# Side-chain substitutions in a nanobody directed at a Deinococcus HEAT repeat protein

A surface that mixes charged and nonpolar side chains poses a double problem: a binder must cover the hydrophobic patches while finding partners for the polar groups it removes from water. The site considered here, on a HEAT repeat domain-containing protein from Deinococcus, was of this kind. Its helices presented a tryptophan and several leucines among acidic and basic residues, beside a glycine-rich loop.

Target sequence: MMTAVHDLLATALSRRVASTDALGALGLLLEAARATQPAGDDGGLADLLPPELARHRLTDTERRKVIAELSRTLRRQRTLNHSLIWALNKSADPVILPVLERALKSEQQDAASEALNGLALFWPDSAAAVEHAAQSGQGDVKAQAQDLLERGRQADNK

Starting nanobody (VHH): EVQLVESGGGLVQAGESLRLSCAASGSSFYYYQMGWYRQPPGKQREGVAAIDSPGITGYAESVKGRFAISKANAKNTVYLQMNSLRPEDTAVYYCKVDYFLEEYWGQGTQVTVSS

Backbone model:
């Protein structure tokens, strides 16, 4: 039941760099768990899944555990892992908002950028955080936030 | 609005290589997912390769080991290196970008592989 998902979590959260594929697989499982209808196209990322999980749908318990463990790990990291943030974003679960807002404040541009990608999923609830980054952010993250703010305002007007 | 311009298609012999490029307009290079799809003659469009913002990649089984996707974030450009081409790789190849609640498609580039 949970053994394969637990093993994948353990692999993804190890200190090894090769764990990026395992984080990719967890992101796919989190994304699949929220799908209510099939996407029109497949995209090709499915080859990251271990065979025993290729058609697995996370239970609510498994999903919450994955989100909780990824969030807890990210909160403890000195050097934020932007692939971990990416995997959390695939959940589209509002419970990750505090972790994304924290990551957005990071001096690491890759982590802050990925957090901003995640915050965009929660528009318009995320508008204040995006606006702050558009005004007070730095470098590429500021430019990204300005673009998202513009696009969010266009979406609101529709 | 994001506009996508594909290039690099053409006619080649089986076993040869091609490199496709897709340049995205605009200031953002932090796209949610970028990828390549293809539509073979008389068939439905299918996914070929994808790359996400942290560089996580995936491939259709039929192209794994022969094709490589990569990106240059500074240029808002995604690439598809296609090696060991086969006649069954003949298709119109499309670039796709997912960004902020929307998806964007290029107009396609023809790849024809003769035997």

All structures and binding outcomes below were predicted, and no experiment stands behind them. Numbering runs sequentially along each chain rather than by an antibody scheme. Substitutions always refer to the binder, and each variant was compared with its parent, the best design up to that point.

In the starting model, CDR2 residues D52, P54 and I56 gathered around target W86. CDR3 residues Y99 and F100 lay against the target helix bearing D147, L148 and R151, and Y30 of CDR1 touched target D140 and Q144.

## 1. S28W+Y32E+E102D

The predicted affinity conferred by S28W+Y32E+E102D trailed that of the parent. In CDR1, S28 had only grazed target D147, while neither Y32 nor the CDR3 residue E102 had held a persistent contact. The variant could not be placed reliably on the target, and these sparse original contacts did not explain why.

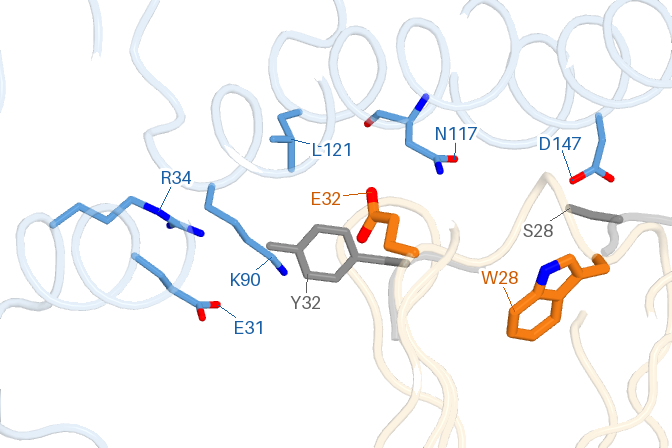
Y32E and S28W near target N117, L121 and D147, with old side chains in gray, new ones in orange and target residues in blue. The close-ups each come from a single predicted structure, whose polar contacts are dashed; the text goes by what most predictions agree on, which may be fewer bonds.

## 2. Y30F+S53F+Y99H

After Y30F+S53F+Y99H, the modelled interface was plausibly less stable, and no dependable binding mode emerged. Each substitution removed a hydroxyl group. S53 had hydrogen-bonded to target E114 and Y99 to target D147, whereas Y30 had simply rested against its neighbours. Depriving these carboxylates of their donors may have been costly, particularly where a bulky phenyl ring replaced serine.

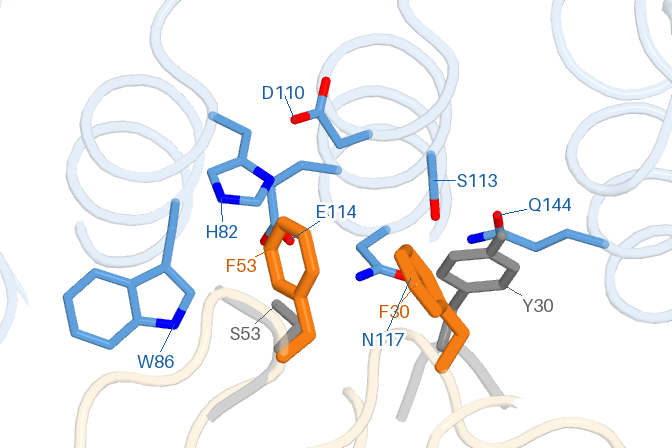
S53F and Y30F near target W86, E114 and Q144, with the variant laid onto the parent's pose.

## 3. F29R+A50G+F100Y

The F29R+A50G+F100Y variant was predicted to bind the target less well, and its position was uncertain. F29 had made no lasting contact and A50 had only brushed target L45, but F100 had nestled among target A120, L148, R151 and G152. An added hydroxyl might have suited that largely nonpolar patch poorly, although the other substitutions could equally have disturbed the nanobody's own structure.

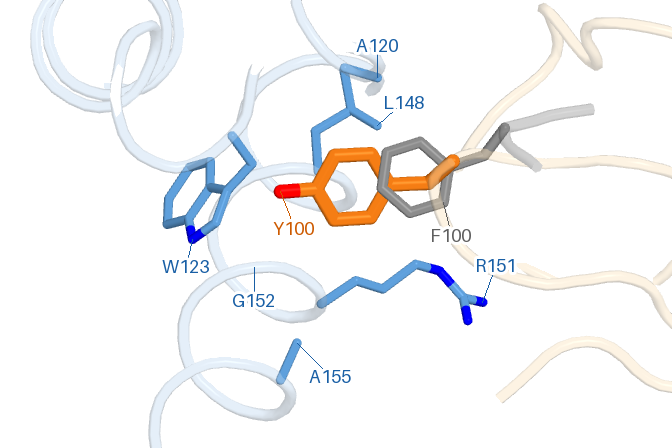
F100Y among target A120, L148, R151 and G152.

## 4. Y30W+Y99E

The binder bearing Y30W+Y99E was expected to engage the target less tightly than the parent. Y99 had lain against target D147 and R151 while hydrogen-bonding to the aspartate, which a glutamate would tend to repel. Tryptophan also demanded more room than Y30 had occupied beside target D140 and Q144. With no trustworthy model of the complex, both explanations remained conjectural.

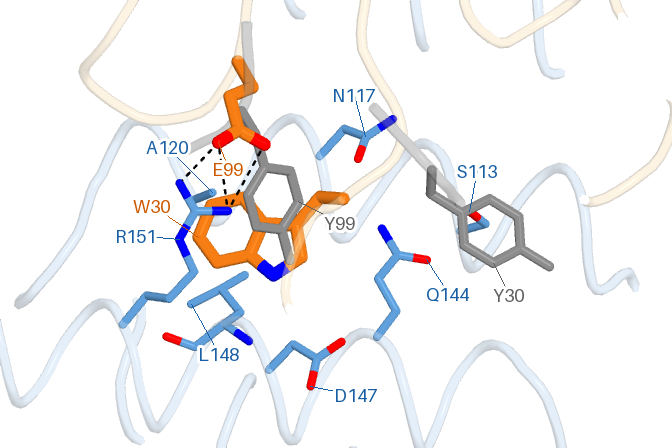
Y30W and Y99E near target Q144, D147 and R151.

## 5. D52V+I56R+Y99R

For complex formation, the computed consequence of D52V+I56R+Y99R was a loss. D52 had hydrogen-bonded to target W86 and formed a salt bridge with target K90, neither of which a valine side chain can do. I56R put a charge where a hydrocarbon had covered target G24 and W86, and Y99R removed the ring beside target D147. No convincing pose was found, so the parent remained the starting design.

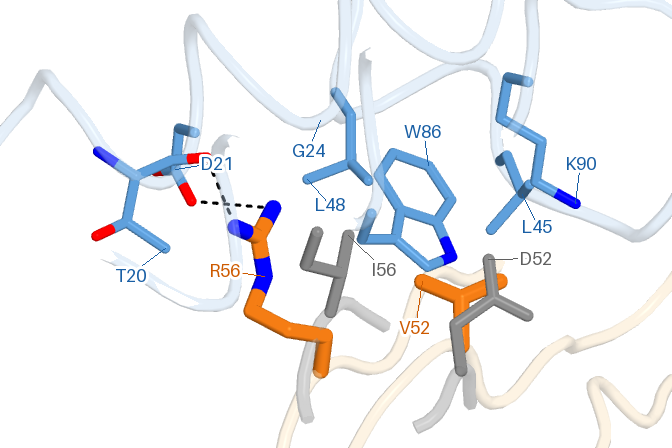
I56R and D52V near target G24, W86 and K90.

## 6. I56Y+F100L+E102D

With I56Y+F100L+E102D, predicted affinity increased greatly, and this variant became the parent. Y56 kept the isoleucine's contacts with target G24 and W86 and extended to T20, L45 and L48. It also hydrogen-bonded to target S83 and to the backbone of T20 and G24. Tyrosine appeared to suit this recess by combining a broad nonpolar face with a polar tip.

In CDR3, L100 touched target D147 and L148, a smaller footprint than that of F100, and D102 formed a salt bridge with target R151 that E102 had not. The binder shifted, bringing S28 against target D140 and Y31 against target Q109 and D110, while Y30 left D140 and Y99 left R151. The gain could not be assigned to any one substitution.

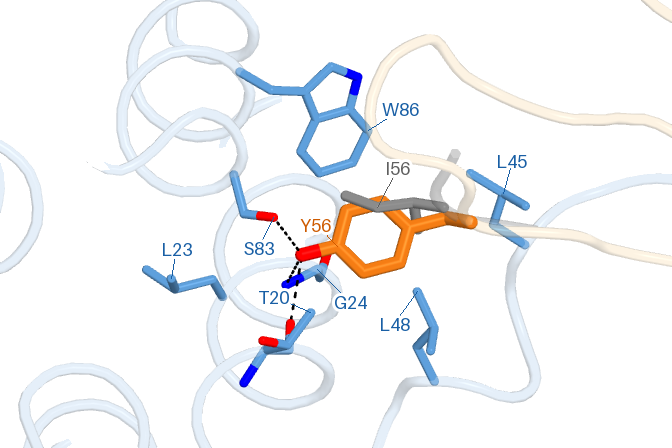
I56Y among target T20, G24, L48, S83 and W86.

## 7. Y31L+Y56L

The computed affinity of Y31L+Y56L fell far short of the parent's. L56 touched only target T20, giving up the tyrosine's hydrogen bonds and its contact with W86. In CDR1, Y31 had lain against target Q109, D110 and S113, with a backbone hydrogen bond to N117; L31 retained none of this. A new contact between Y30 and target S113 apparently offered little compensation.

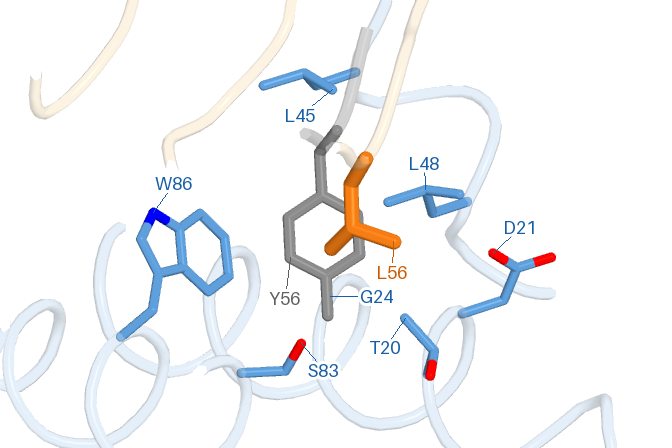
Y56L near target T20, G24, S83 and W86.

## 8. Y56I+L100F

The predicted interface after Y56I+L100F was much less stable. These reversions left E102D as the only difference from the starting design, so that substitution alone did not account for the gain in variant 6. I56 touched target T20, G24 and W86 but made no hydrogen bonds. F100 spread across target A120, W123, L148, R151 and G152, and the binder shifted, regaining contacts with R151 while losing CDR1 contacts with Q109, D110 and D140. Broader coverage at position 100 evidently did not offset these losses.

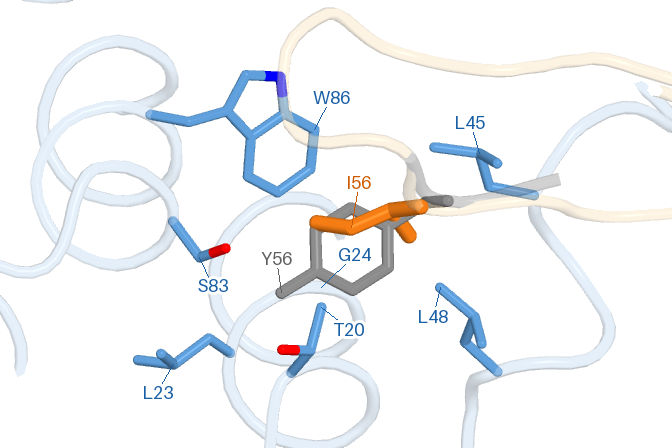
Y56I near target T20, G24, L48 and W86.

## 9. S27T+Y31F+L100S

The S27T+Y31F+L100S variant bound far worse in the predictions and had no well-defined pose. S27 had hydrogen-bonded to target D147, and Y31 had met the target surface around D110 and S113; both replacements were conservative. The sharpest chemical change was at position 100, where serine withdrew the hydrophobic cover from target L148, a plausible but unisolated cause.

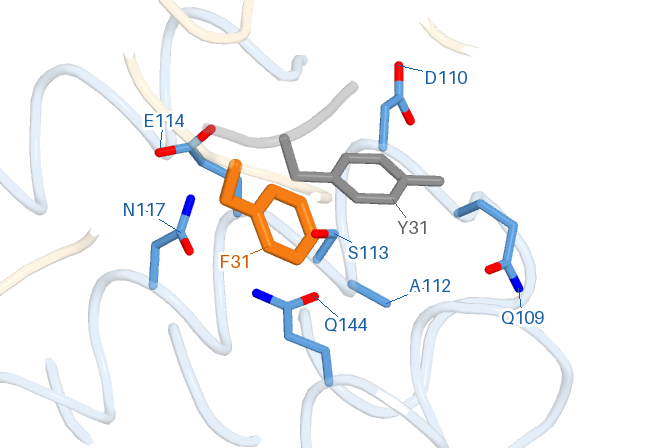
Y31F near target D110, S113 and N117, with the variant laid onto the parent's pose.

## 10. P54M+G58S

The binder carrying P54M+G58S was predicted to hold the target far less tightly, and its placement was unresolved. P54 had fitted against target H82, S83 and W86, while G58 had lightly touched target G44 and L45. Proline restricts the backbone and glycine permits unusual angles, so replacing both may have altered the CDR2 shape that presented Y56.

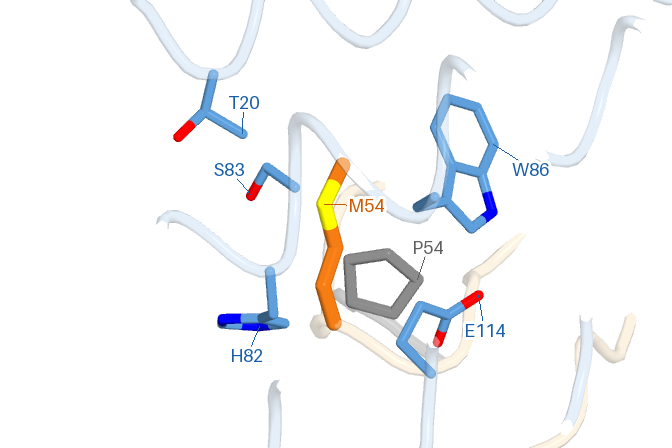
P54M near target H82, S83 and W86.

## 11. D52E+D98L

D52E+D98L brought a predicted gain in complex formation, and both substitutions were carried forward. In the parent, D52 had merely rested against target W86. E52 kept that contact, hydrogen-bonded to W86, formed a salt bridge with target K90 and touched target L45. Its extra methylene plausibly restored the reach that aspartate had lacked since the binder shifted. Position 98 in CDR3 made no persistent contact with either side chain, though an indirect contribution could not be excluded.

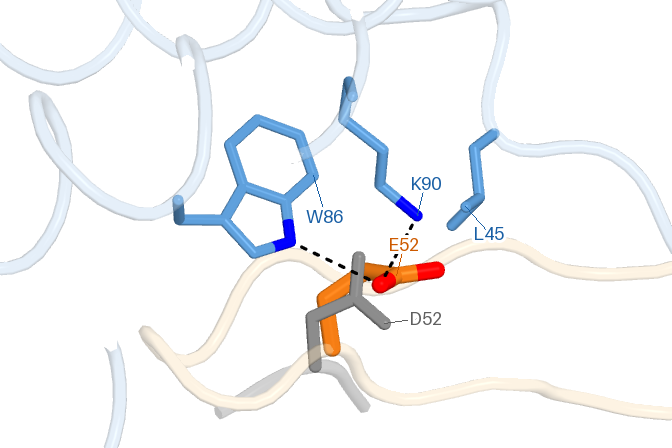
D52E beside target L45, W86 and K90.

## 12. S27T+Y56H+Y99R

With S27T+Y56H+Y99R, expected affinity decreased sharply. The shorter H56 still touched target T20, G24 and W86, but lost L48 and the tyrosine's hydrogen bonds. T27 did not maintain the serine's bond to target D147. R99 formed a salt bridge with D147 but gave up target Q144, and the binder also lost L100's contact with D147 and a salt bridge between K64 and target D47. The new charge pair was apparently insufficient compensation.

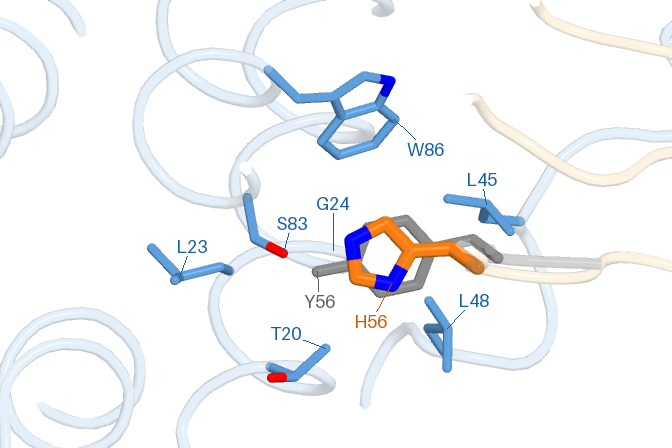
Y56H near target T20, G24, L48 and W86.

## 13. Y56W+T57E+G58Q

The predicted affinity conferred by Y56W+T57E+G58Q was below the parent's. W56 filled the recess, touching target T20, L23, G24, L48, S83 and W86, but reproduced none of the tyrosine's hydrogen bonds. E57 lost the threonine's faint contact with target L45, and Q58 settled against that leucine while E52 lost touch with it. The result suggested that bulk could not fully replace a well-placed hydroxyl, although the neighbouring substitutions may have contributed.

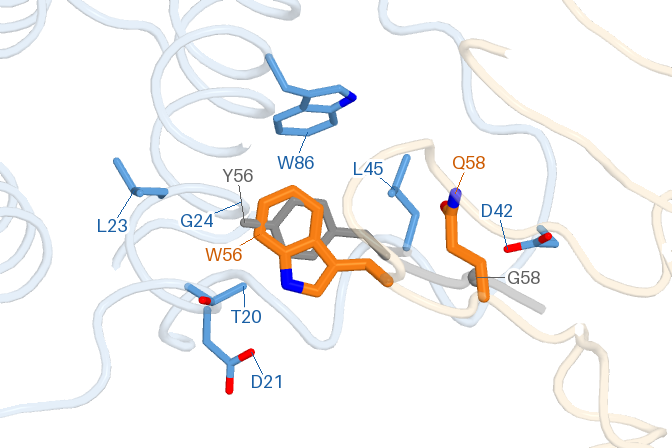
Y56W and G58Q near target T20, L23, L45 and W86.

## 14. Y31F+Y32K+E103S

After Y31F+Y32K+E103S, the modelled interface was plausibly more stable, and this variant became the parent. F31 relinquished the tyrosine's contacts with target D110 and S113 and only skimmed N117, whereas K32 lay against N117 where Y32 had been unengaged. Position 103 remained off the interface. As the binder shifted, Y30 met target E114 and N117 and hydrogen-bonded to E114. Hydrogen bonds from S27 to target D147 and from Y56 to target S83 were lost, as was L101's contact with target L121. The more positive net charge may have suited this acidic region, but the contacts did not identify a single cause.

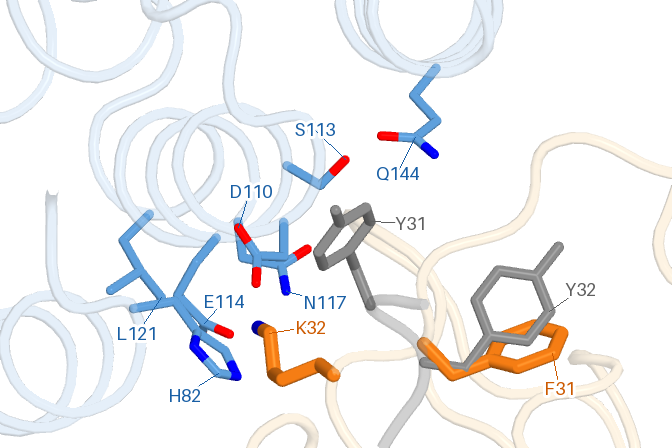
Y31F and Y32K near target D110, E114 and N117.

## 15. Y56N+T57F

The Y56N+T57F variant was computed to bind far worse. N56 kept none of the tyrosine's contacts with target T20, G24, L48 and W86, suggesting that polarity without a ring's length and surface was inadequate. F57 lost even the threonine's marginal contact with target L45 and A46. The binder moved, separating S28 from target D140 and Q144, and Y30 no longer lay against target E114.

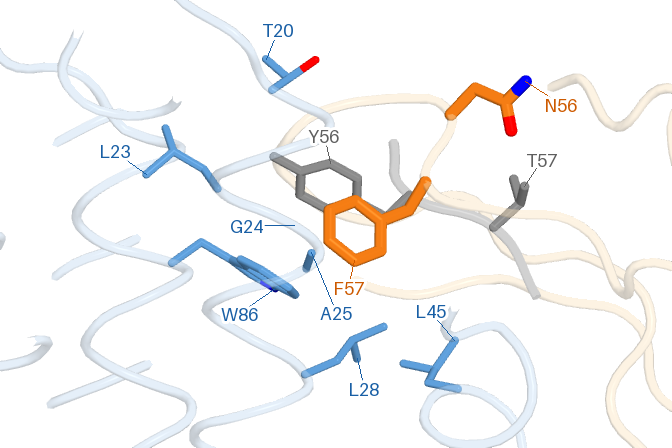
Y56N and T57F near target T20, G24, L45 and W86.

## 16. E52D+Y56N+Y99W

The binder bearing E52D+Y56N+Y99W engaged the target far less tightly in the predictions, with no credible pose. E52D shortened the side chain that had reached target K90, Y56N again removed the ring beside target W86, and Y99W removed the hydroxyl available to target D147. Both ends of the interface were probably weakened together.

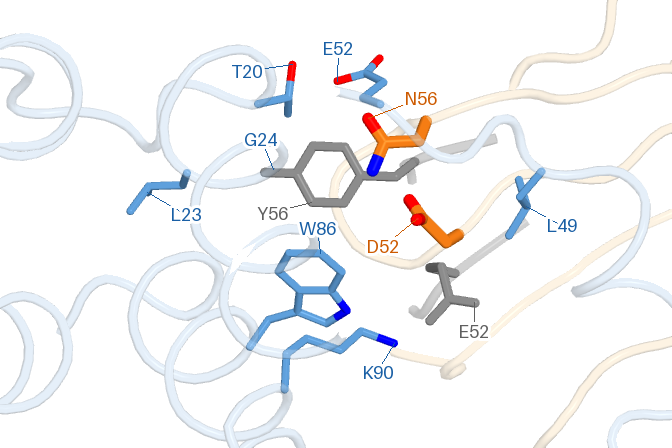
Binder substitutions Y56N and E52D near target G24, W86 and K90.

## 17. T57H+L100K

The predicted consequence of T57H+L100K was a large loss, accompanied by a different binding pose. L100 had lain against target L116, D147 and L148, whereas K100 found no lasting partner. H57 also lost the threonine's slight contact with target L45 and A46. Burying a charge between leucines was probably unfavorable, even with an aspartate nearby.

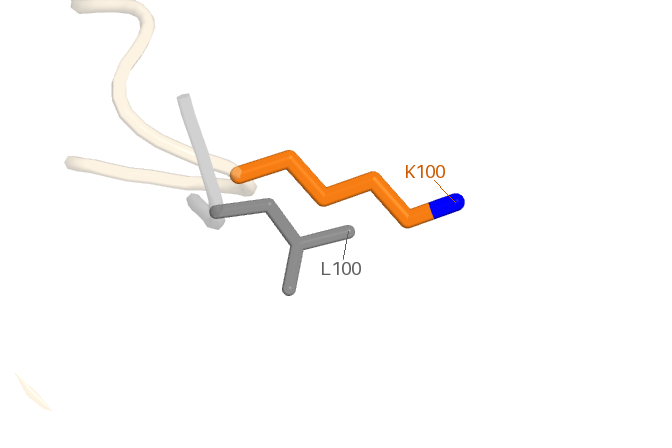
L100K with the parent laid onto the variant's pose, where no target residue lay close enough to be drawn.

## The final design and the preferences of the site

Variant 14 was the best design overall, with a confidently modelled interface and predicted binding far better than that of the starting nanobody. It carried Y31F+Y32K+D52E+I56Y+D98L+F100L+E102D+E103S.

Final sequence: EVQLVESGGGLVQAGESLRLSCAASGSSFYFKQMGWYRQPPGKQREGVAAIESPGYTGYAESVKGRFAISKANAKNTVYLQMNSLRPEDTAVYYCKVLYLLDSYWGQGTQVTVSS

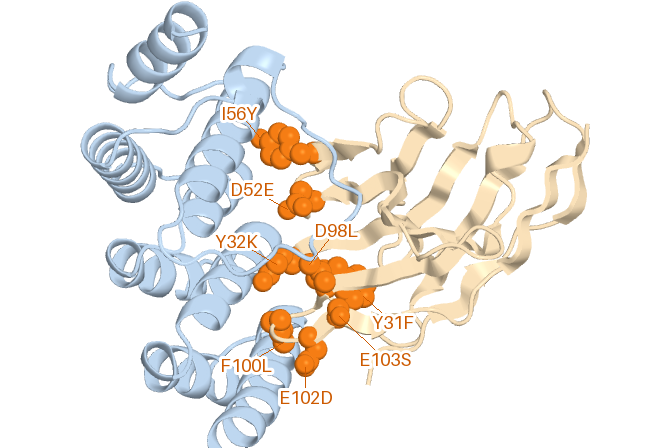
The final complex, with the target in pale blue, the binder in pale orange and side chains that differ from the start as orange spheres.

Because no substitution was made singly, the site's preferences were inferred from combinations. The predictions most consistently favored tyrosine at binder position 56, whose ring met target L48 and W86 while it hydrogen-bonded to the backbone of T20 and G24. Around it, they favored P54 against target W86, a glutamate at 52 long enough to reach target K90, and a small donor at 53 for target E114.

In CDR3, the predictions favored Y99 bonded to target D147, leucines at 100 and 101 covering target L148, and D102 paired with target R151. In CDR1, the preferred design placed S28 at target D140 and Q144, Y30 at target E114 and K32 against target N117.

The predictions argued against aliphatic, shorter or bulkier replacements for Y56, polar or charged residues at 100, the replacement of Y99, and disturbance of P54 and G58. Overall, they favored nonpolar cover for the target's tryptophan and leucines, edged by polar side chains of the right length to reach their partners.